Redesigning a nanobody against Mini-ribonuclease 3

A tyrosine sits on a helical face of Mini-ribonuclease 3 from Bacillota, offering an aromatic ring among acidic and basic side chains. This face is the target of a 123-residue nanobody. Every structure and outcome described here is computed from a structural model, so the effects are plausible but unverified by measurement.

Target sequence: MEVDSKLSNTTALAYIGDAVYELYVREYVMERGGVRVDRINRMAISFVKADAQALAARGLMEDFLTEEELRLLKRARNHTRTSKPRGSTPIDYKLATGLEALVGYLYLSGNKERCDEVIARAIRLIEEGRE

Starting binder: DVQLVESGGGLVQPGGSLRLSCVASGFSFRFNGVGWVRQAPGKGLEWVSYITMDGEKKYADSVEGRFAISRDNAKNTLYLQMNRLKPEDTAVYYCAKEYGREKLGENPEEHIAGQGTQVTVSS

Here is the predicted structure of the unmutated complex.
């Protein structure tokens, strides 16, 4: 399967983006939280859960994303189907999937600098939302 | 441990340009803000510029419009493009690591670790 066809499939983008986002979150929390596994795990969960990702997605959509990035996030959000929520609201799940698809897109298209920036901004938005 | 290695300084005429580099190690570069401070002869440390982990850029008033900060996370490298240099830009330039949410302008000496690079602007 060619990279271009993966870049048009928002479900596939969210699939890889979930893993990429989690990897970045784990690096971030280890830099801040030391090596206590129980603390690191609780910190990581607080960034990867759907409502945290939805909060980040809302903030990113306000002014940080390019037009192309915004369209992709919205397309993935709108394409995400939920018949019932599993521990989150339907809109939060859709927004979280939109963020993950954007991360997957940036990662697979080779735009690693922008991928770093988007994930770093998402982390800051989640932290600021707690305080 | 944190290491910051500055380079790119030199002697240049007023109006000239230089590009400074700083290679970092010993910490997660992509998840820290980084920036530049400078020390003119006989003076204290002065904040110059700062870039956050998510790419927001800030500049001291004396350099805004002339200097451009950037970072390359893949190379653990911070840059400062200095244009339209003036004699008052003469200083040793240090790169600096921001820890947590601290801003470099508050306690610049606590955030440097390198030897710095000399920039001299004179005729």
């Amino acid at each position: 399967m060619e990279v271009d066809s993966k870049l048009s499939n928002t479900t596939a983008l969210a699939y890889i983006g979930d893993a990429v986002y989690e990897l970045y979150v784990r690096e971030y929390v280890m830099e801040r939280g030391g090596v206590r596994v129980d603390r690191i795990n609780r910190m990581a969960i607080s960034f990867v859960k759907a409502d945290a990702q939805a909060l980040a997605a809302r903030g990113l959509m306000e002014d940080f994303l390019t037009e192309e990035e915004l369209r992709l996030l919205k397309r993935a959000r709108n394409h995400t189907r939920t018949s019932k929520p599993r521990g989150s609201t339907p809109i939060d799940y859709k927004l979280a999937t939109g963020l993950e698809a954007l991360v997957g897109y940036l990662y697979l298209s080779g735009n690693k600098e922008r991928c770093d920036e988007v994930i770093a901004r998402a982390i800051r938005l989640i932290e600021e939302g707690r305080e | 441990d944190v290491q910051l290695v500055e380079s790119g300084g030199g002697l240049v005429q007023p109006g000239g340009s230089l590009r400074l580099s700083c290679v970092a190690s010993g910490f997660s570069f992509r998840f820290n803000g980084v920036g530049w401070v400078r020390q003119a002869p006989g003076k204290g440390l002065e904040w110059v510029s700062y870039i956050t982990m998510d790419g927001e850029k800030k500049y001291a008033d004396s350099v805004e419009g002339r200097f451009a900060i950037s970072r390359d996370n893949a190379k653990n490298t911070l840059y400062l493009q200095m244009n339209r240099l003036k004699p008052e830009d003469t200083a040793v330039y240090y790169c600096a690591k921001e820890y947590g949410r601290e801003k470099l302008g508050e306690n610049p000496e606590e955030h440097i670790a390198g030897q710095g690079t000399q920039v001299t602007v004179s005729s």

Numbering is sequential along each chain and follows no antibody scheme. The tyrosine is the target's Tyr28, and the binder's Phe31 and Met53 both rest against it. Nearby, binder Arg30 forms salt bridges with target Glu27 and Asp116, while binder Asp54 pairs with target Arg121 and Arg124. Each mutant is made from, and compared with, the working design, meaning the best sequence so far.

The predicted outcome for F31Y/D54Y, compared with the starting binder, is a large loss. Binder Phe31 lies among target Tyr24, Glu27, Tyr28 and Ile123, and tyrosine adds a hydroxyl there. Replacing Asp54 removes the charge that pairs with the target's arginines. The mutant cannot be placed reliably on the target, so its contacts are unknown and either mutation could be responsible.

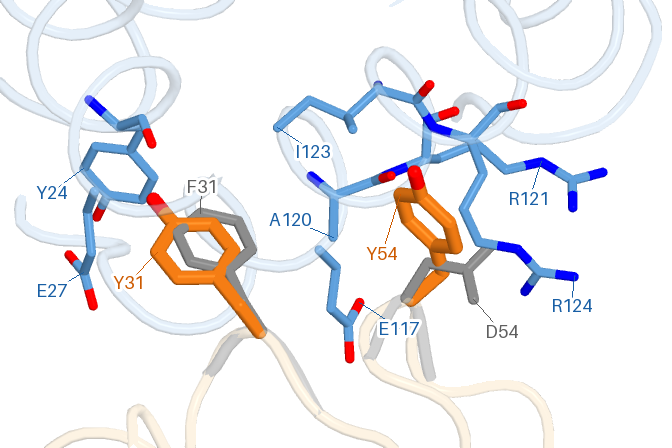
F31Y/D54Y is laid onto the earlier pose near target Tyr24, Arg121 and Arg124, with old side chains gray, new ones orange and target residues blue. Only one of the repeated predictions is pictured each time, with dashes for its possible hydrogen bonds; the text goes by what most predictions agree on, which may be fewer bonds.

Mutant S28P/F31M/D54N leads to a steep drop in predicted affinity. Binder Ser28 hydrogen-bonds to target Glu27 and has a backbone hydrogen bond with Glu31, whereas proline lacks both a hydroxyl and a backbone NH. Asparagine keeps the shape of Asp54 without its charge. Either could matter, as could the lost ring, but no dependable complex emerges.

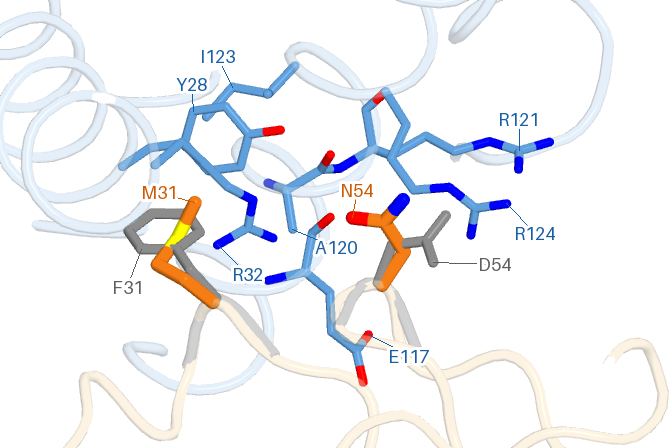
F31M and D54N are overlaid on the earlier pose beside target Tyr28, Arg121 and Arg124.

The binder carrying S28H/F31Y/M53N is predicted to fall far short of the working design. Its position on the target is uncertain. Binder Met53 normally touches target Tyr28, Ala120 and Arg124, and a short, polar asparagine may cover that patch poorly.

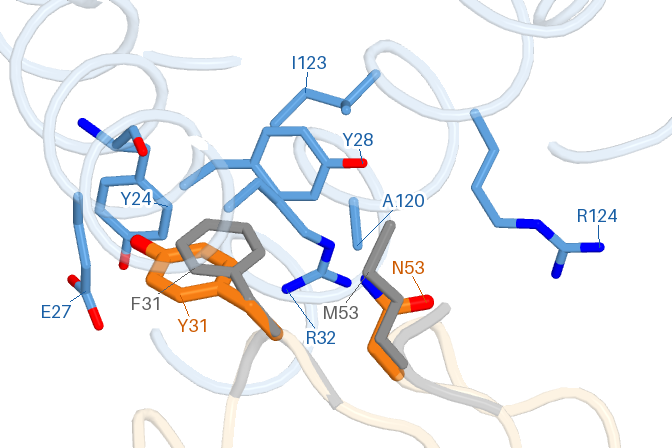
F31Y and M53N are overlaid on the earlier pose near target Tyr24, Tyr28 and Ala120.

When you put S28A/F31Q/D54A into the binder, modelled affinity falls sharply. A hydrogen-bonding hydroxyl, an aromatic ring and a negative charge disappear together. No convincing arrangement remains, and the costs cannot be separated.

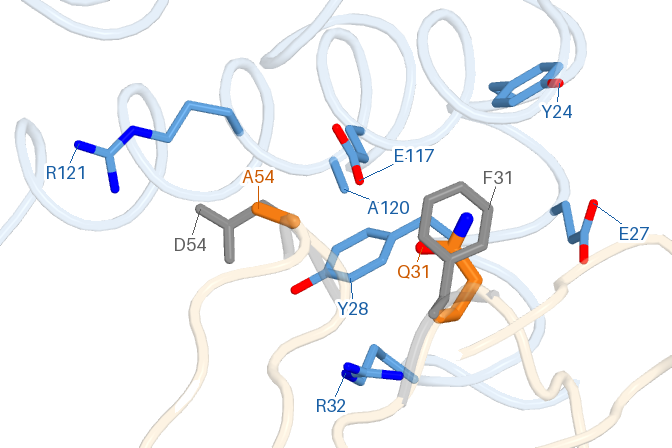
F31Q and D54A are overlaid on the earlier pose near target Tyr28, Ala120 and Arg121.

If F31Y/D54T were made, binding would probably be badly compromised. Threonine is much smaller than the tyrosine tried at binder position 54, yet the complex is again unresolved. Bulk there is therefore unlikely to be the whole explanation, which leaves the missing charge and F31Y as suspects.

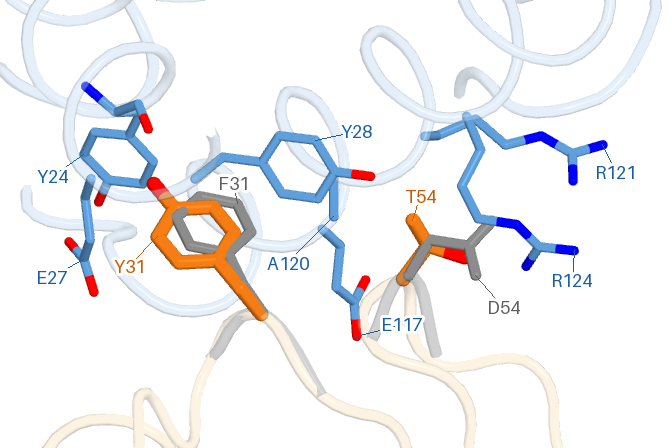
F31Y/D54T is overlaid on the earlier pose beside target Tyr24, Arg121 and Arg124.

For S28Y/R101N, the computed outcome against the working design is a heavy loss. A large ring replaces the serine that bonds to target Glu27, while binder Arg101 has no lasting target contact to lose. Without a trustworthy placement, the contacts do not explain this result.

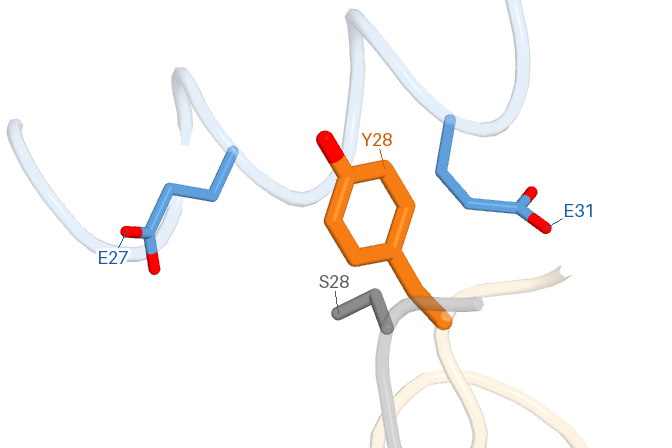
S28Y is shown with target Glu27 and Glu31.

Mutant R30L/D54T gives a large loss of predicted affinity and no settled binding mode. Leucine cannot replace the salt bridges from binder Arg30 to target Glu27 and Asp116, or its hydrogen bond to Tyr24. With Asp54 also neutralized, the binder plausibly loses its charge match to both the acidic and basic patches.

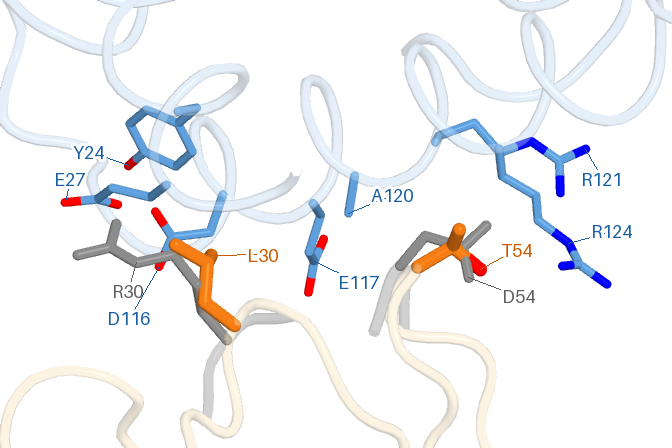
R30L/D54T is shown with target Glu27, Asp116, Arg121 and Arg124.

Carrying M53I/D54T/R101Y, the binder is expected to underperform the working design by a wide margin. Its placement is unreliable. Branched isoleucine may fit target Tyr28 and Ala120 less well than flexible methionine, but the charge of Asp54 is also gone, and the effect of R101Y is unknown.

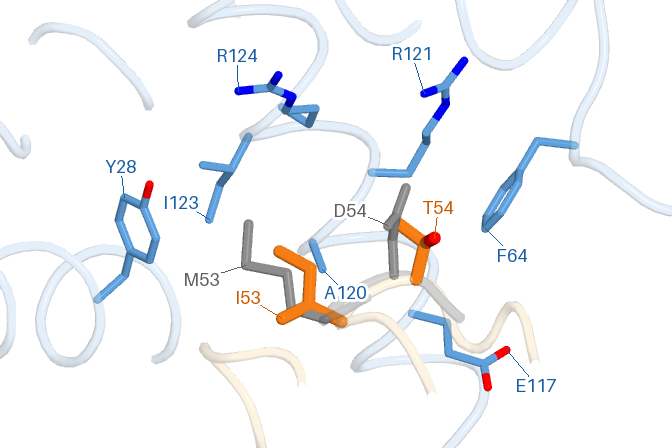
M53I and D54T are shown with target Tyr28, Ala120, Arg121 and Arg124.

When you introduce S28K/F31S, predicted affinity drops steeply. Lysine might seem suited to target Glu27 and Glu31, but no credible complex supports that pairing. Serine at binder position 31 gives up the nonpolar surface that meets target Tyr24 and Tyr28, which is one possible cause.

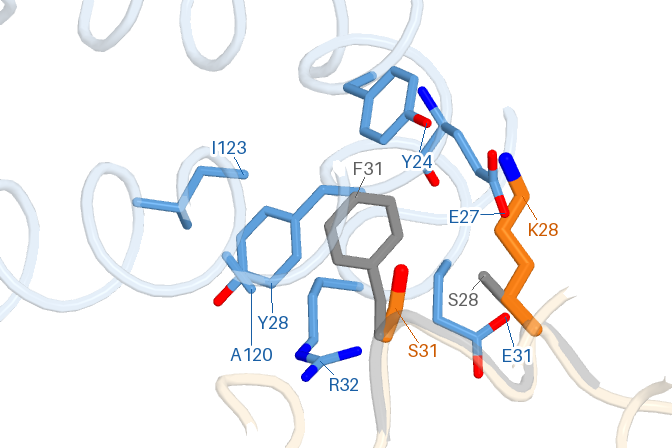
S28K/F31S is overlaid on the earlier pose near target Glu27, Tyr28 and Glu31.

If M53W/D54N were made, binding would probably be much weaker. Tryptophan may crowd the space around target Ala120, and asparagine cannot form salt bridges with Arg121 and Arg124. Both explanations are tentative because the mutant has no well-defined position.

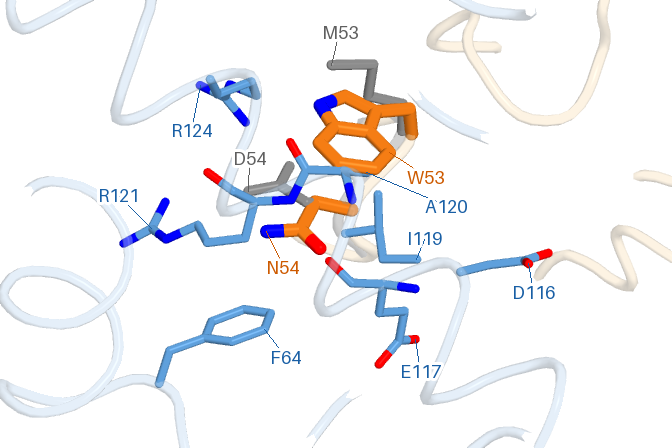
M53W/D54N is overlaid on the earlier pose beside target Ala120, Arg121 and Arg124.

The predicted result of R30V/F31I/N32Y is a large loss relative to the working design. Valine removes the charge of binder Arg30, isoleucine reshapes the contact with the target's tyrosines, and a ring replaces Asn32, which hydrogen-bonds to target Glu31. No reliable new contacts are available to assign blame.

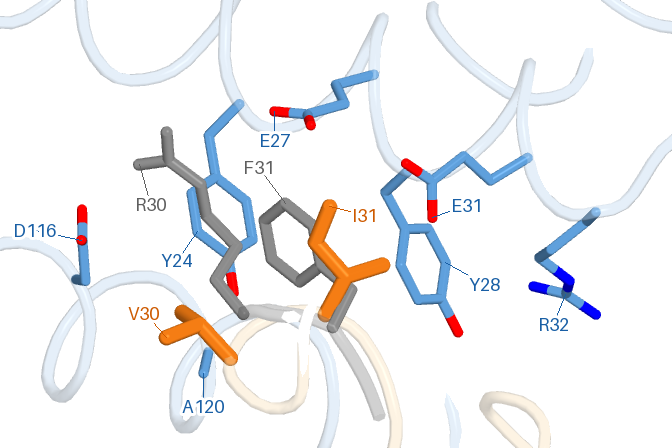
R30V and F31I are shown with target Tyr24, Glu27, Tyr28 and Asp116.

Mutant N32Y/G100P brings a gain in predicted affinity. Binder Tyr32 keeps the hydrogen bond to target Glu31 and adds packing against Glu31 and Arg32. Pro100, like the glycine before it, makes no persistent contact, though it may stiffen its loop. Elsewhere, binder Ser28 shifts a hydrogen bond from target Glu27 to Glu31, Thr52 reaches target Arg124, and Arg30 leaves target Tyr24.

Neither mutation can take sole credit, and both are carried into the new working design. N32Y also appears in the preceding loss, a reminder that a poor combination does not rule out each of its parts.

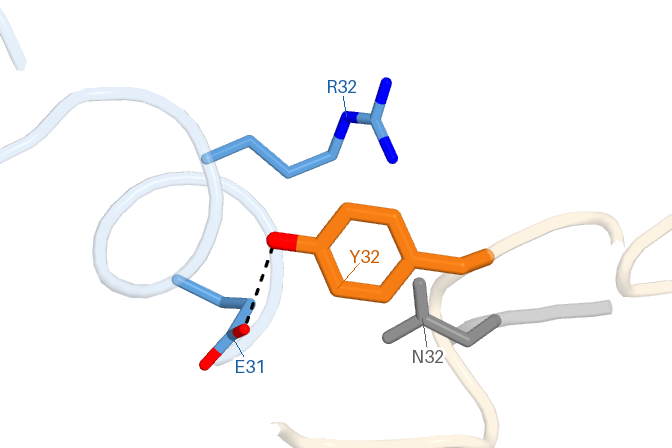
N32Y is shown with target Glu31 and Arg32.

The binder with M53F/R101E is predicted to underperform this working design. Phe53 retains methionine's contacts with target Tyr28, Ala120 and Arg124, but trades Tyr24 for Ile123. Binder Glu56 loses its salt bridge to target Arg121, and position 101 still has no steady partner. The rigid ring may disturb its loop, although an indirect effect of the charge reversal remains possible.

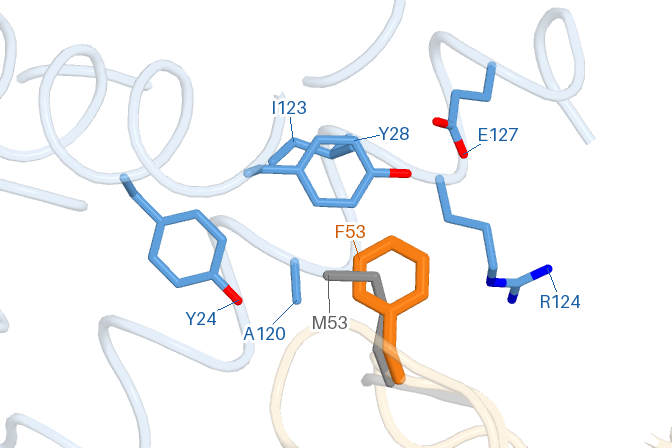
M53F is shown with target Tyr24, Tyr28, Ala120 and Ile123.

When you put M53F/E56R into the binder, computed affinity falls a long way. Binder Glu56 pairs with target Arg121 and Arg124, whereas Arg56 brings a positive charge beside them. It finds a salt bridge to target Glu128, but binder Asp54 loses its bridge to Arg124. Since Phe53 touches the same residues as in the previous mutant, repulsion is a reasonable explanation for the deeper loss.

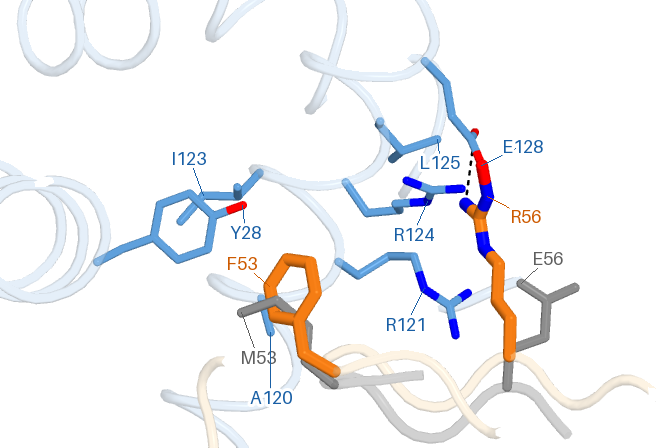
M53F/E56R is shown with target Tyr28, Arg121, Arg124 and Glu128.

If G55S/E56T were made, binding would probably improve. Binder Ser55 grazes target Glu117, where glycine had no steady contact. Thr56 gives up glutamate's salt bridges and only brushes target Phe64, Arg121 and Arg124. These faint contacts do not explain the gain, but it suggests that those bridges are dispensable. Both mutations join the working design.

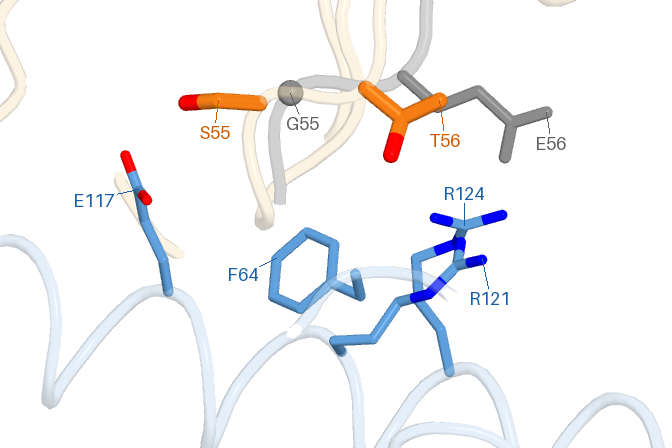
G55S/E56T is shown with target Phe64, Glu117, Arg121 and Arg124.

The modelled outcome for S28F/F31V/T52E, against the updated working design, is a gain. Binder Phe28 loses serine's side-chain hydrogen bond but lies across target Glu27, Met30 and Glu31, preserving the backbone bond. The smaller Val31 still meets target Tyr24, Glu27, Tyr28 and Glu31, and Glu52 turns simple contact with target Arg124 into a salt bridge.

Binder Arg30 also regains contact with target Tyr24 and a bridge to Asp116, while Tyr32 leaves target Arg32 and Met53 leaves target Arg124. Broader packing and the new charge pair may both contribute, and all three mutations are kept.

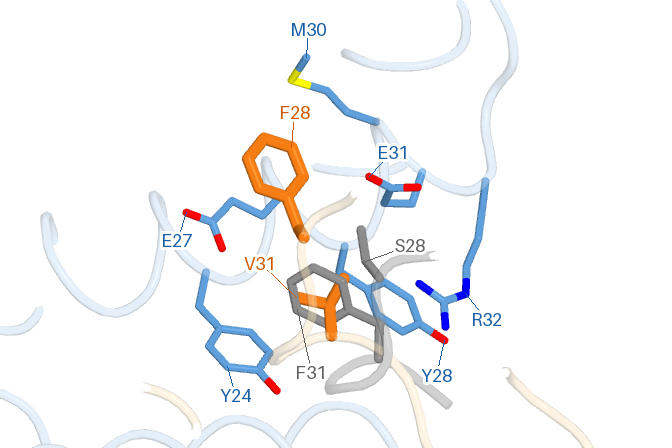
S28F and F31V are shown with target Tyr24, Glu27, Tyr28, Met30 and Glu31.

The best design overall carries S28F/F31V/N32Y/T52E/G55S/E56T/G100P. It is predicted to bind far better than the starting binder, with a confidently modelled interface.

Final sequence: DVQLVESGGGLVQPGGSLRLSCVASGFFFRVYGVGWVRQAPGKGLEWVSYIEMDSTKKYADSVEGRFAISRDNAKNTLYLQMNRLKPEDTAVYYCAKEYPREKLGENPEEHIAGQGTQVTVSS

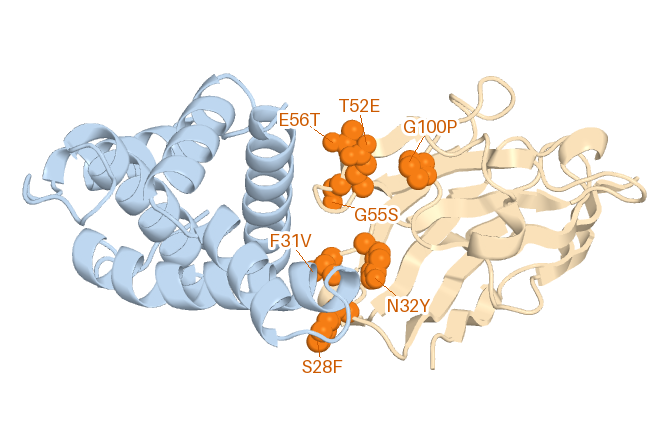
The final complex shows the target in pale blue and the binder in pale orange, with side chains changed from the start as orange spheres.

Against this target, the predictions favor nonpolar packing flanked by matched charges. Binder Val31 and Met53 cover target Tyr28 and its surroundings, so position 31 need not be aromatic in this setting. Rings at binder positions 28 and 32 lie against target Glu31, with Tyr32 also supplying a hydrogen bond. The favored charges are a positive Arg30 facing target Glu27 and Asp116, and acidic Glu52 and Asp54 facing the target's Arg121 and Arg124 patch.

Small polar side chains suit binder positions 55 and 56, which in the final model hydrogen-bond to target Glu117 and Arg121, respectively. Binder Asn73 adds hydrogen bonds to target Glu113 and Asp116, and binder Glu98 pairs with target Arg32.

The predictions argue against a positive charge at binder position 56 and against replacing Arg30, Met53 or Asp54. Tyrosine, glutamine and serine at position 31 likewise appear only in losses. Because every mutant combines mutations, these preferences are best read as support for the whole arrangement, with less certainty about any single side chain.